Side-chain swaps in a minibinder against a Bacteroidota M15 family metallopeptidase

Target sequence: MDKPNQTKIQLLHPDLRELAISTFSQAEAKLTGRAKPRVTATLRTFKEQQDLYNLGRTVVNPDGRSNSKPMGNIVTNAKAGQSIHNYGLALDFVLIIDGKDTSWNMVKDYDQDGLSDWMEVVNIFKANGW

Starting binder, 78 residues: MSPSISPLESSSSSSSGPYRASFERKDGRLILKVTFPDPDEIQEAELDLDDSRSRDVAKAIGRFFGASSSEISLIQEV

The predicted pose of the binder on its target:
Amino acid sequence: MDKPNQTKIQLLHPDLRELAISTFSQAEAKLTGRAKPRVTATLRTFKEQQDLYNLGRTVVNPDGRSNSKPMGNIVTNAKAGQSIHNYGLALDFVLIIDGKDTSWNMVKDYDQDGLSDWMEVVNIFKANGW
Amino acid sequence: MSPSISPLESSSSSSSGPYRASFERKDGRLILKVTFPDPDEIQEAELDLDDSRSRDVAKAIGRFFGASSSEISLIQEV
Repeated sequence: MDKPNQTKIQLLHPDLRELAISTFSQAEAKLTGRAKPRVTATLRTFKEQQDLYNLGRTVVNPDGRSNSKPMGNIVTNAKAGQSIHNYGLALDFVLIIDGKDTSWNMVKDYDQDGLSDWMEVVNIFKANGW
Repeated sequence: MSPSISPLESSSSSSSGPYRASFERKDGRLILKVTFPDPDEIQEAELDLDDSRSRDVAKAIGRFFGASSSEISLIQEV
């Protein structure tokens, strides 16, 4: 497991850190093709959550552009403290393709074993109690 | 953007250590107070038990943050 993944996992609630390391290592080993999992988020602070909640509601020009949608899009309906991320109890991931491209495609089968690479990761997490 | 994975449905949990939580009803609102370790910081959240995300938080707090048994019973009634 490389350092970026370890850094994110260490932000999880202490009771979940060892399980996350074990489970993620299994997922890395299962994906034998071009796709590899990458942790993108674990802990989101109360401030970060509130800032996300305010997008599309009270923040003007969130992208620094004012041309087509000055308030931007609503991205979450959860206020600070209303997401399990705010307590270090959730893990988000993406797939990295050929070591450089990201993918959120939940149906693509990069290792051509008949099951999407995304679902292989999800299934491994579920098998470990996630 | 990415789907989240969480062990909230796991039946086995006991939390010990510096994480602490309490629930309080204030003016008809459910208020969660959580002490985070490092720095030792208290945060408050208003929970809406008609919302599934707030129910997930309440369940998680009972399992991972050491809520008292009376506070846990309050969560389970909803």

The site included a hydrophobic patch on the target (Phe93, Val122, Phe125, Trp130), an adjoining strand (Leu91 to Phe93), and a surface around His13, Gln82 and Tyr87. All structures, and every verdict on binding, came from computation rather than experiment. Swaps were always in the binder, and each trial started from the best design so far, called the template.

1. With Ile5 to Leu and Leu47 to Ala, the binder was expected to bind less avidly than the template. Ile5 had filled the target's hydrophobic patch, while Leu47 only grazed target Gly81. The variant could not be placed reliably, so neither swap could be singled out.

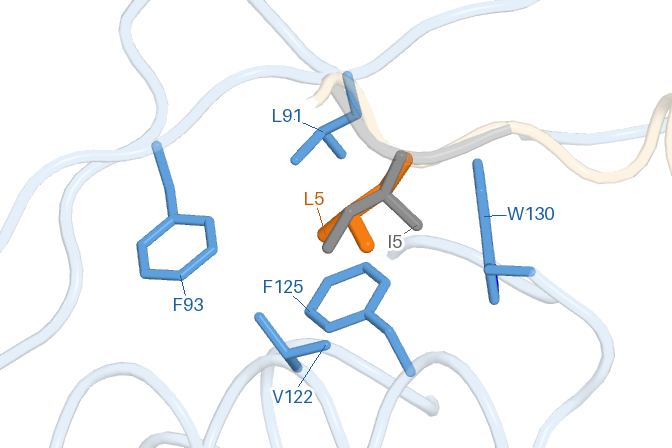
Ile5 to Leu near target Phe93, Phe125 and Trp130, with the old side chain gray, the new one orange and target residues blue. Here and below, any dashes link polar atoms that lie close in one sampled model; the description keeps to bonds found in a majority of the models.

2. For Ile5 to Thr, Tyr19 to Ala and Phe65 to Val, predicted binding was lower, with no dependable pose. Besides Ile5's patch, the old residues had covered target His13 and Pro14 (Tyr19) and His13 and Tyr87 (Phe65). Shrinking all three probably removed too much nonpolar surface.

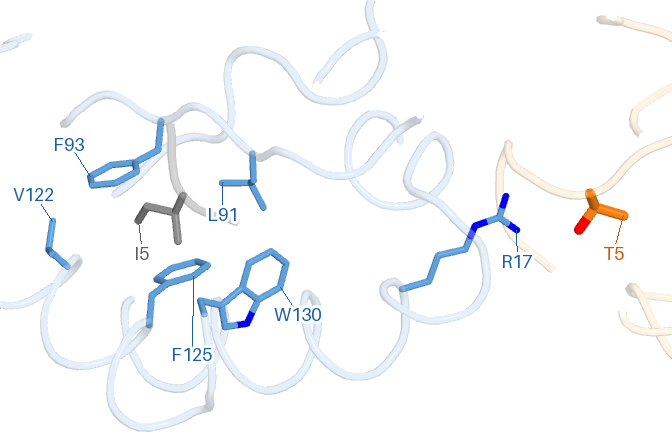
Ile5 to Thr, laid onto the earlier pose, near target Phe93, Val122 and Trp130.

3. Pro3 to Ser, Val34 to Ala and Glu46 to Arg gave a predicted interface about as good as the template's. Ser3 traded packing on target Trp118 for a backbone hydrogen bond with target Phe93. Ala34 still reached target Tyr87, while Arg46 lost the backbone hydrogen bond to target Gln82. Gains and losses may have cancelled.

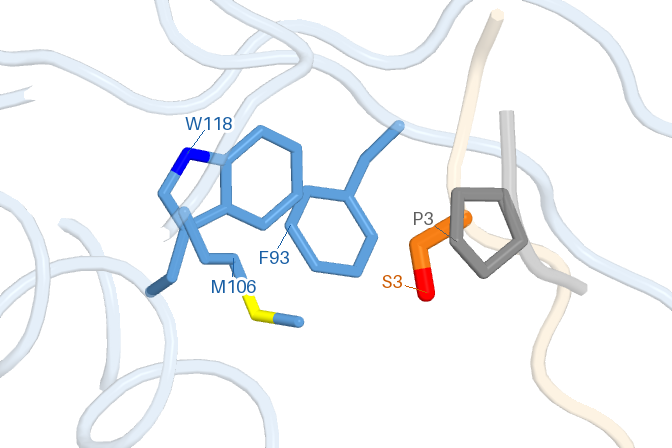
Pro3 to Ser beside target Phe93, Met106 and Trp118.

4. Bearing Met1 to Val, Ser2 to Trp and Ser6 to Ile, the binder had roughly unchanged predicted affinity. Position 1 stayed peripheral, and Trp2 gave up serine's hydrogen bonds to target Phe93 and Trp104. Ile6 replaced a hydrogen bond to target Leu89 with packing on Ile84.

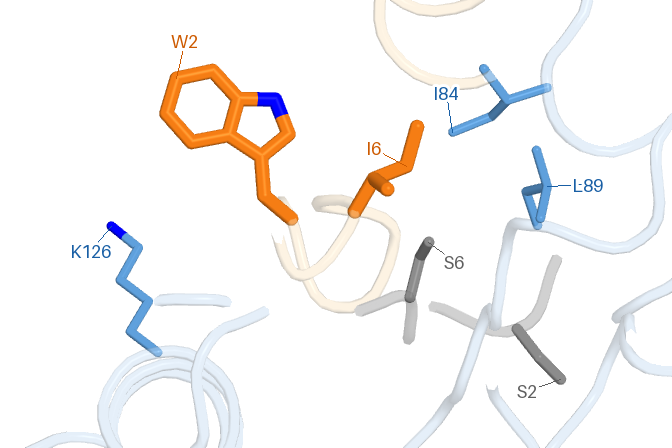
Ser2 to Trp and Ser6 to Ile, with the old binder laid onto the new pose, near target Ile84, Leu89 and Lys126.

5. Introduced together, Pro3 to Phe, Ile5 to Pro and Ser12 to Arg improved predicted binding. The pose shifted: Phe3 took over Ile5's place in the hydrophobic patch and its backbone hydrogen bond with target Leu91. Pro5 settled against target Leu16 and Trp130, Met1 paired with the backbone of target Phe93, and Arg12 had no steady partner. A ring plausibly suited this aromatic patch, though no swap was tested alone. All three were kept.

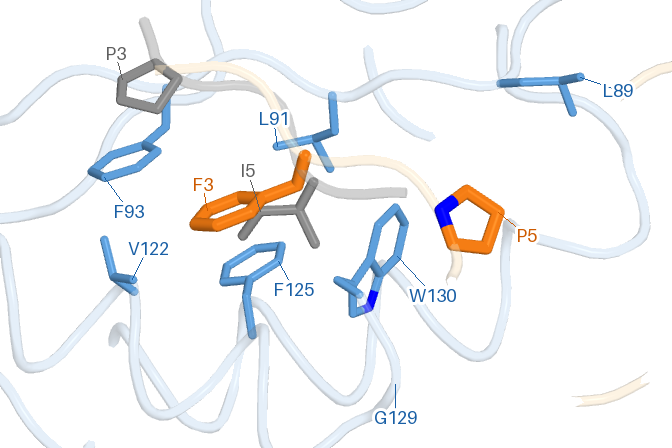
Pro3 to Phe and Ile5 to Pro, with the old binder laid onto the new pose, near target Leu91, Phe93, Phe125 and Trp130.

6. The binder with Ser4 to Phe and Phe64 to Lys was expected to bind far less avidly, and its pose was uncertain. Ser4 had only brushed the target, whereas Phe64 had rested on target His13, Asp15, Leu16 and Leu89. A charge may have fitted poorly beside those leucines, or Phe4 may have crowded the interface.

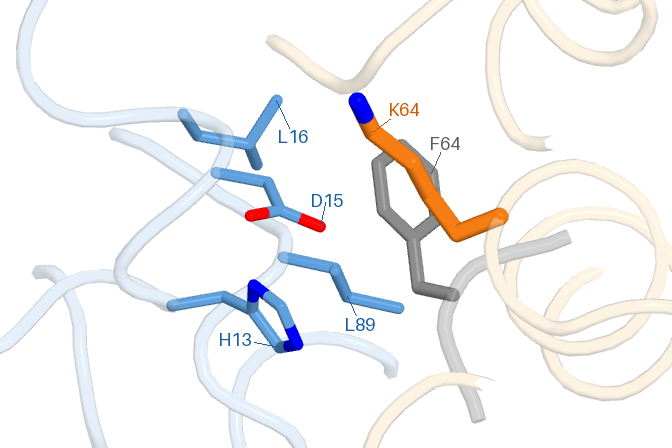
Phe64 to Lys beside target His13, Asp15, Leu16 and Leu89.

7. For Phe65 to His, computed binding was lower. Phenylalanine had lain against target His13 and Tyr87, but histidine only skimmed His13. Binder Ser6, Tyr19 and Phe36 also lost contacts. The smaller, more polar ring apparently filled this spot less well.

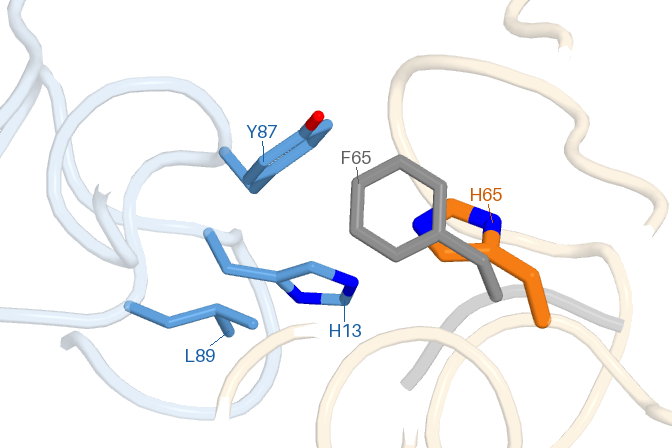
Phe65 to His near target His13, Tyr87 and Leu89.

8. Ser14 to Tyr gave a predicted interface worse than the template's, with no trustworthy pose. Ser14 sat in a loop and had hardly met target Asp15, so the contacts did not explain the drop.

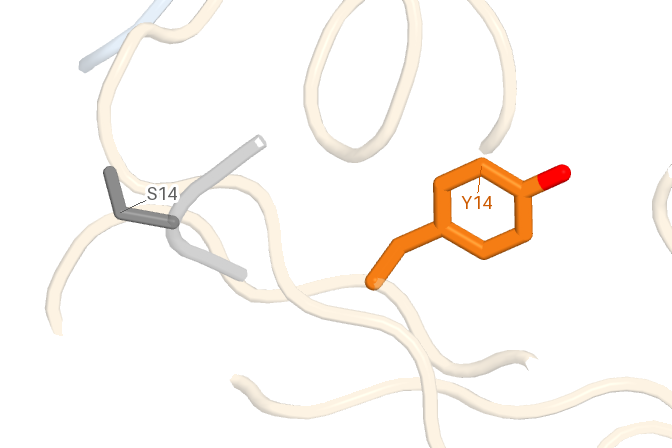
Ser14 to Tyr, laid onto the earlier pose, with no target residue close enough to draw.

9. Bearing Ser54 to His and Val57 to Ile, the binder was predicted to bind more strongly. In the binder's helix, His54 pressed on target Gln82, which serine had scarcely reached, and Ile57 retained valine's contacts with target Gln82, Ser83, Ile84 and Tyr87. Binder Leu47 also closed on Gln82, while Arg53 left target Asn77. The larger side chains probably made a snugger fit, and both joined the template.

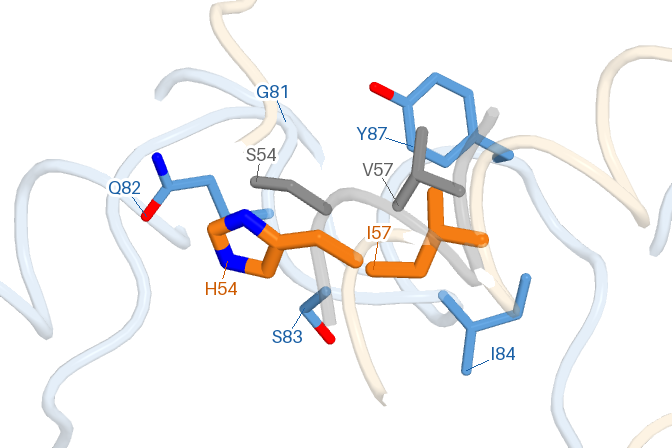
Ser54 to His and Val57 to Ile against target Gln82, Ser83, Ile84 and Tyr87.

10. Together, Phe3 to Leu, Leu47 to Ala and Ile57 to Leu severely impaired predicted binding. Leu3 kept the backbone pairing but no longer reached target Val121, Val122 or Trp130. Ala47 lost target Gln82, and Leu57 lost target Ser83 and Tyr87. Each replacement was hydrophobic, which suggested that size and shape mattered too.

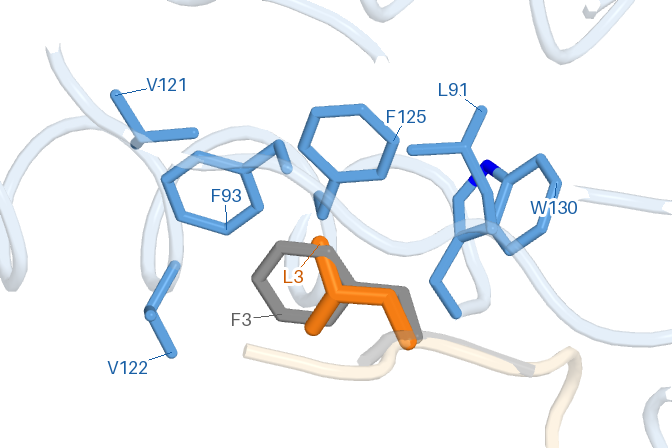
Phe3 to Leu among target Phe93, Val122, Phe125 and Trp130.

11. With Glu9 to Arg, the binder was expected to bind more avidly. Glutamate had no steady partner, and arginine made only glancing contact with target Gly129. The charge reversal might have helped, but the contacts offered little explanation. Arg9 was carried forward.

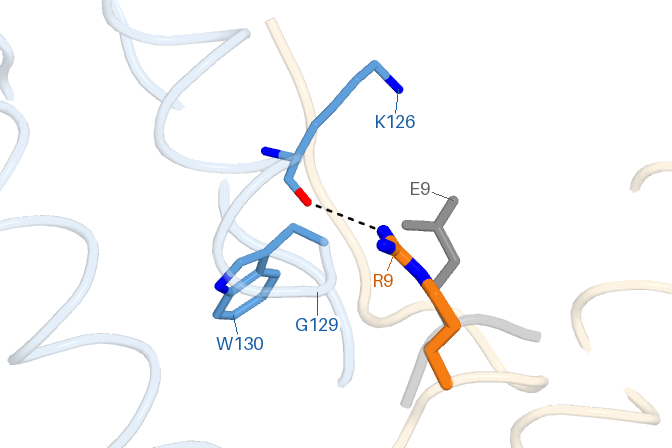
Glu9 to Arg near target Lys126, Gly129 and Trp130.

12. For Pro39 to Arg and Val78 to Leu, predicted binding was higher. Neither old residue had engaged the target. Arg39 just reached target Leu43 and Leu78 stayed clear, leaving the gain unexplained. Both swaps entered the template.

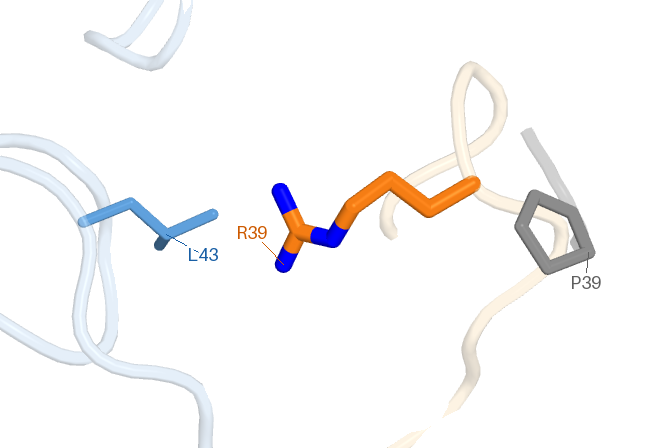
Pro39 to Arg near target Leu43.

13. Val34 to Tyr and Phe64 to Tyr gave a much poorer predicted interface. Tyr34 still met target Phe46 and Tyr87, and Tyr64 kept all of phenylalanine's partners, although binder Phe36 came off target Tyr87. Extra bulk at 34 or a buried hydroxyl at 64 could have been responsible, but the contacts did not settle it.

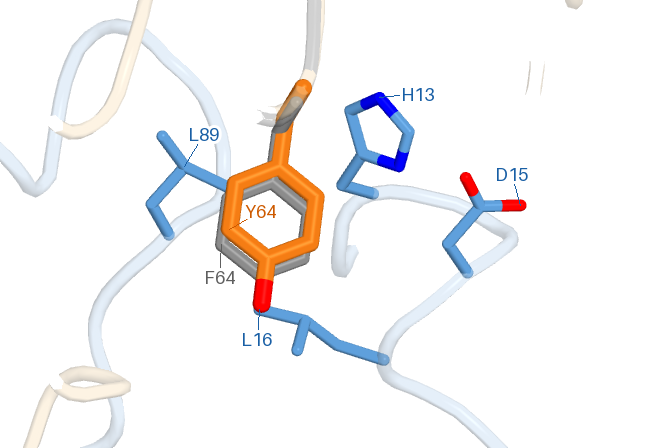
Phe64 to Tyr beside target His13, Asp15, Leu16 and Leu89.

14. Bearing Phe65 to Tyr, the binder was predicted to bind less strongly. The ring stayed on target His13 and Tyr87 and added a hydrogen bond to the Tyr87 backbone. However, binder Val34 lost target Phe46, and a salt bridge that Arg12 had by then formed with target Asp15 disappeared. As with histidine, a more polar ring seemed to disturb contacts elsewhere.

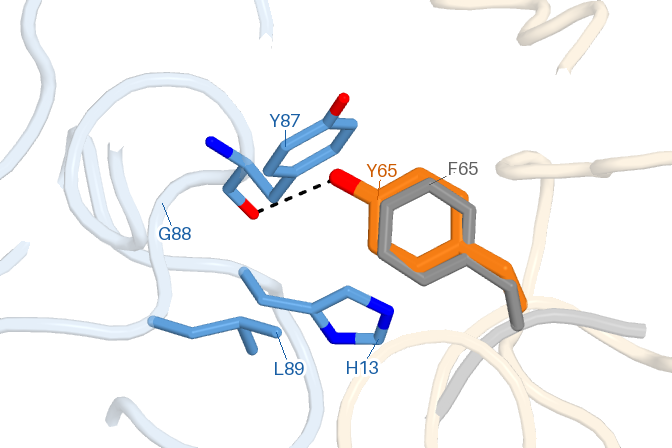
Phe65 to Tyr near target His13, Tyr87 and Leu89.

15. Met1 to Leu and Ser2 to Thr had little effect on predicted binding. Leu1 preserved the backbone pairing with target Phe93 and the packing on Phe93 and Trp118, but lost Val122. Thr2 maintained the hydrogen bond to target Asp92. The Arg12 salt bridge vanished here too, suggesting it was dispensable.

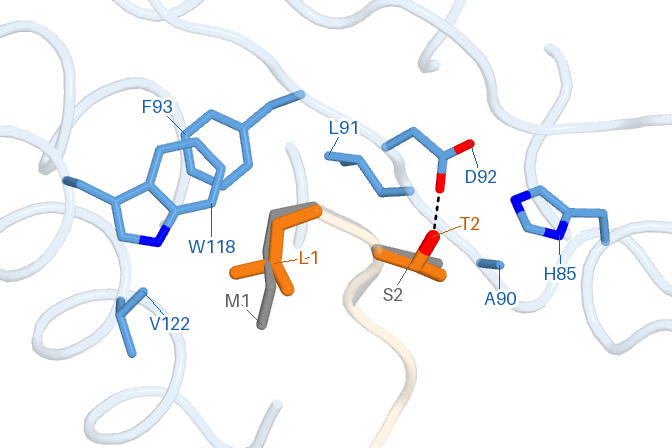
Met1 to Leu and Ser2 to Thr along target Asp92, Phe93 and Trp118.

16. The binder with Ser6 to Asn, Ser10 to Pro and Phe36 to Gln was expected to bind less avidly. Asn6 held the backbone hydrogen bond with target Gly129, and position 10 remained unengaged. Gln36 only grazed target Phe46 and Tyr87, where phenylalanine had packed. That lost aromatic contact was a plausible cause, though it was not isolated.

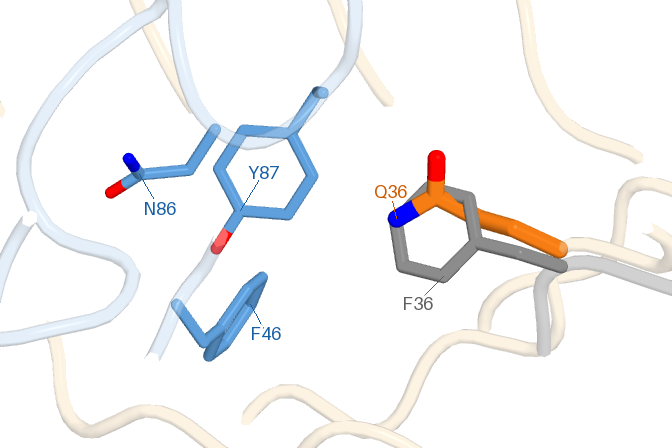
Phe36 to Gln near target Phe46, Asn86 and Tyr87.

The best design came from trial 12 and carried Phe3, Pro5, Arg9, Arg12, Arg39, His54, Ile57 and Leu78. Its interface was modelled with confidence, and its predicted binding was far better than the starting binder's.

Final sequence: MSFSPSPLRSSRSSSSGPYRASFERKDGRLILKVTFPDRDEIQEAELDLDDSRHRDIAKAIGRFFGASSSEISLIQEL

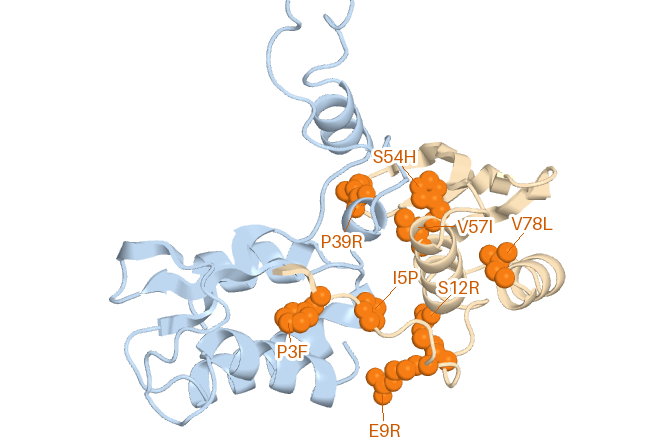
The final complex, with the target pale blue, the binder pale orange and side chains that differ from the start as orange spheres.

The predictions favored a binder whose first strand paired with target Leu91 and Phe93, placing Phe3 in the hydrophobic patch and Pro5 against target Trp130. Position 1 accepted Met or Leu, and position 2 accepted Ser or Thr as a hydrogen-bond partner for target Asp92. Around target His13, Phe46 and Tyr87, they favored phenylalanine at binder positions 36, 64 and 65, with a compact side chain at 34. Target Gln82 was best covered by Leu47, His54 and the beta-branched Ile57, and Arg was preferred over Glu at 9.

The clearest swaps to avoid were His or Tyr at 65 and Tyr at 14, each predicted to weaken binding on its own. Leu at 3 or 57, Ala at 47, Tyr at 34, Gln at 36 and Lys or Tyr at 64 were also suspect, but only on evidence from combined swaps.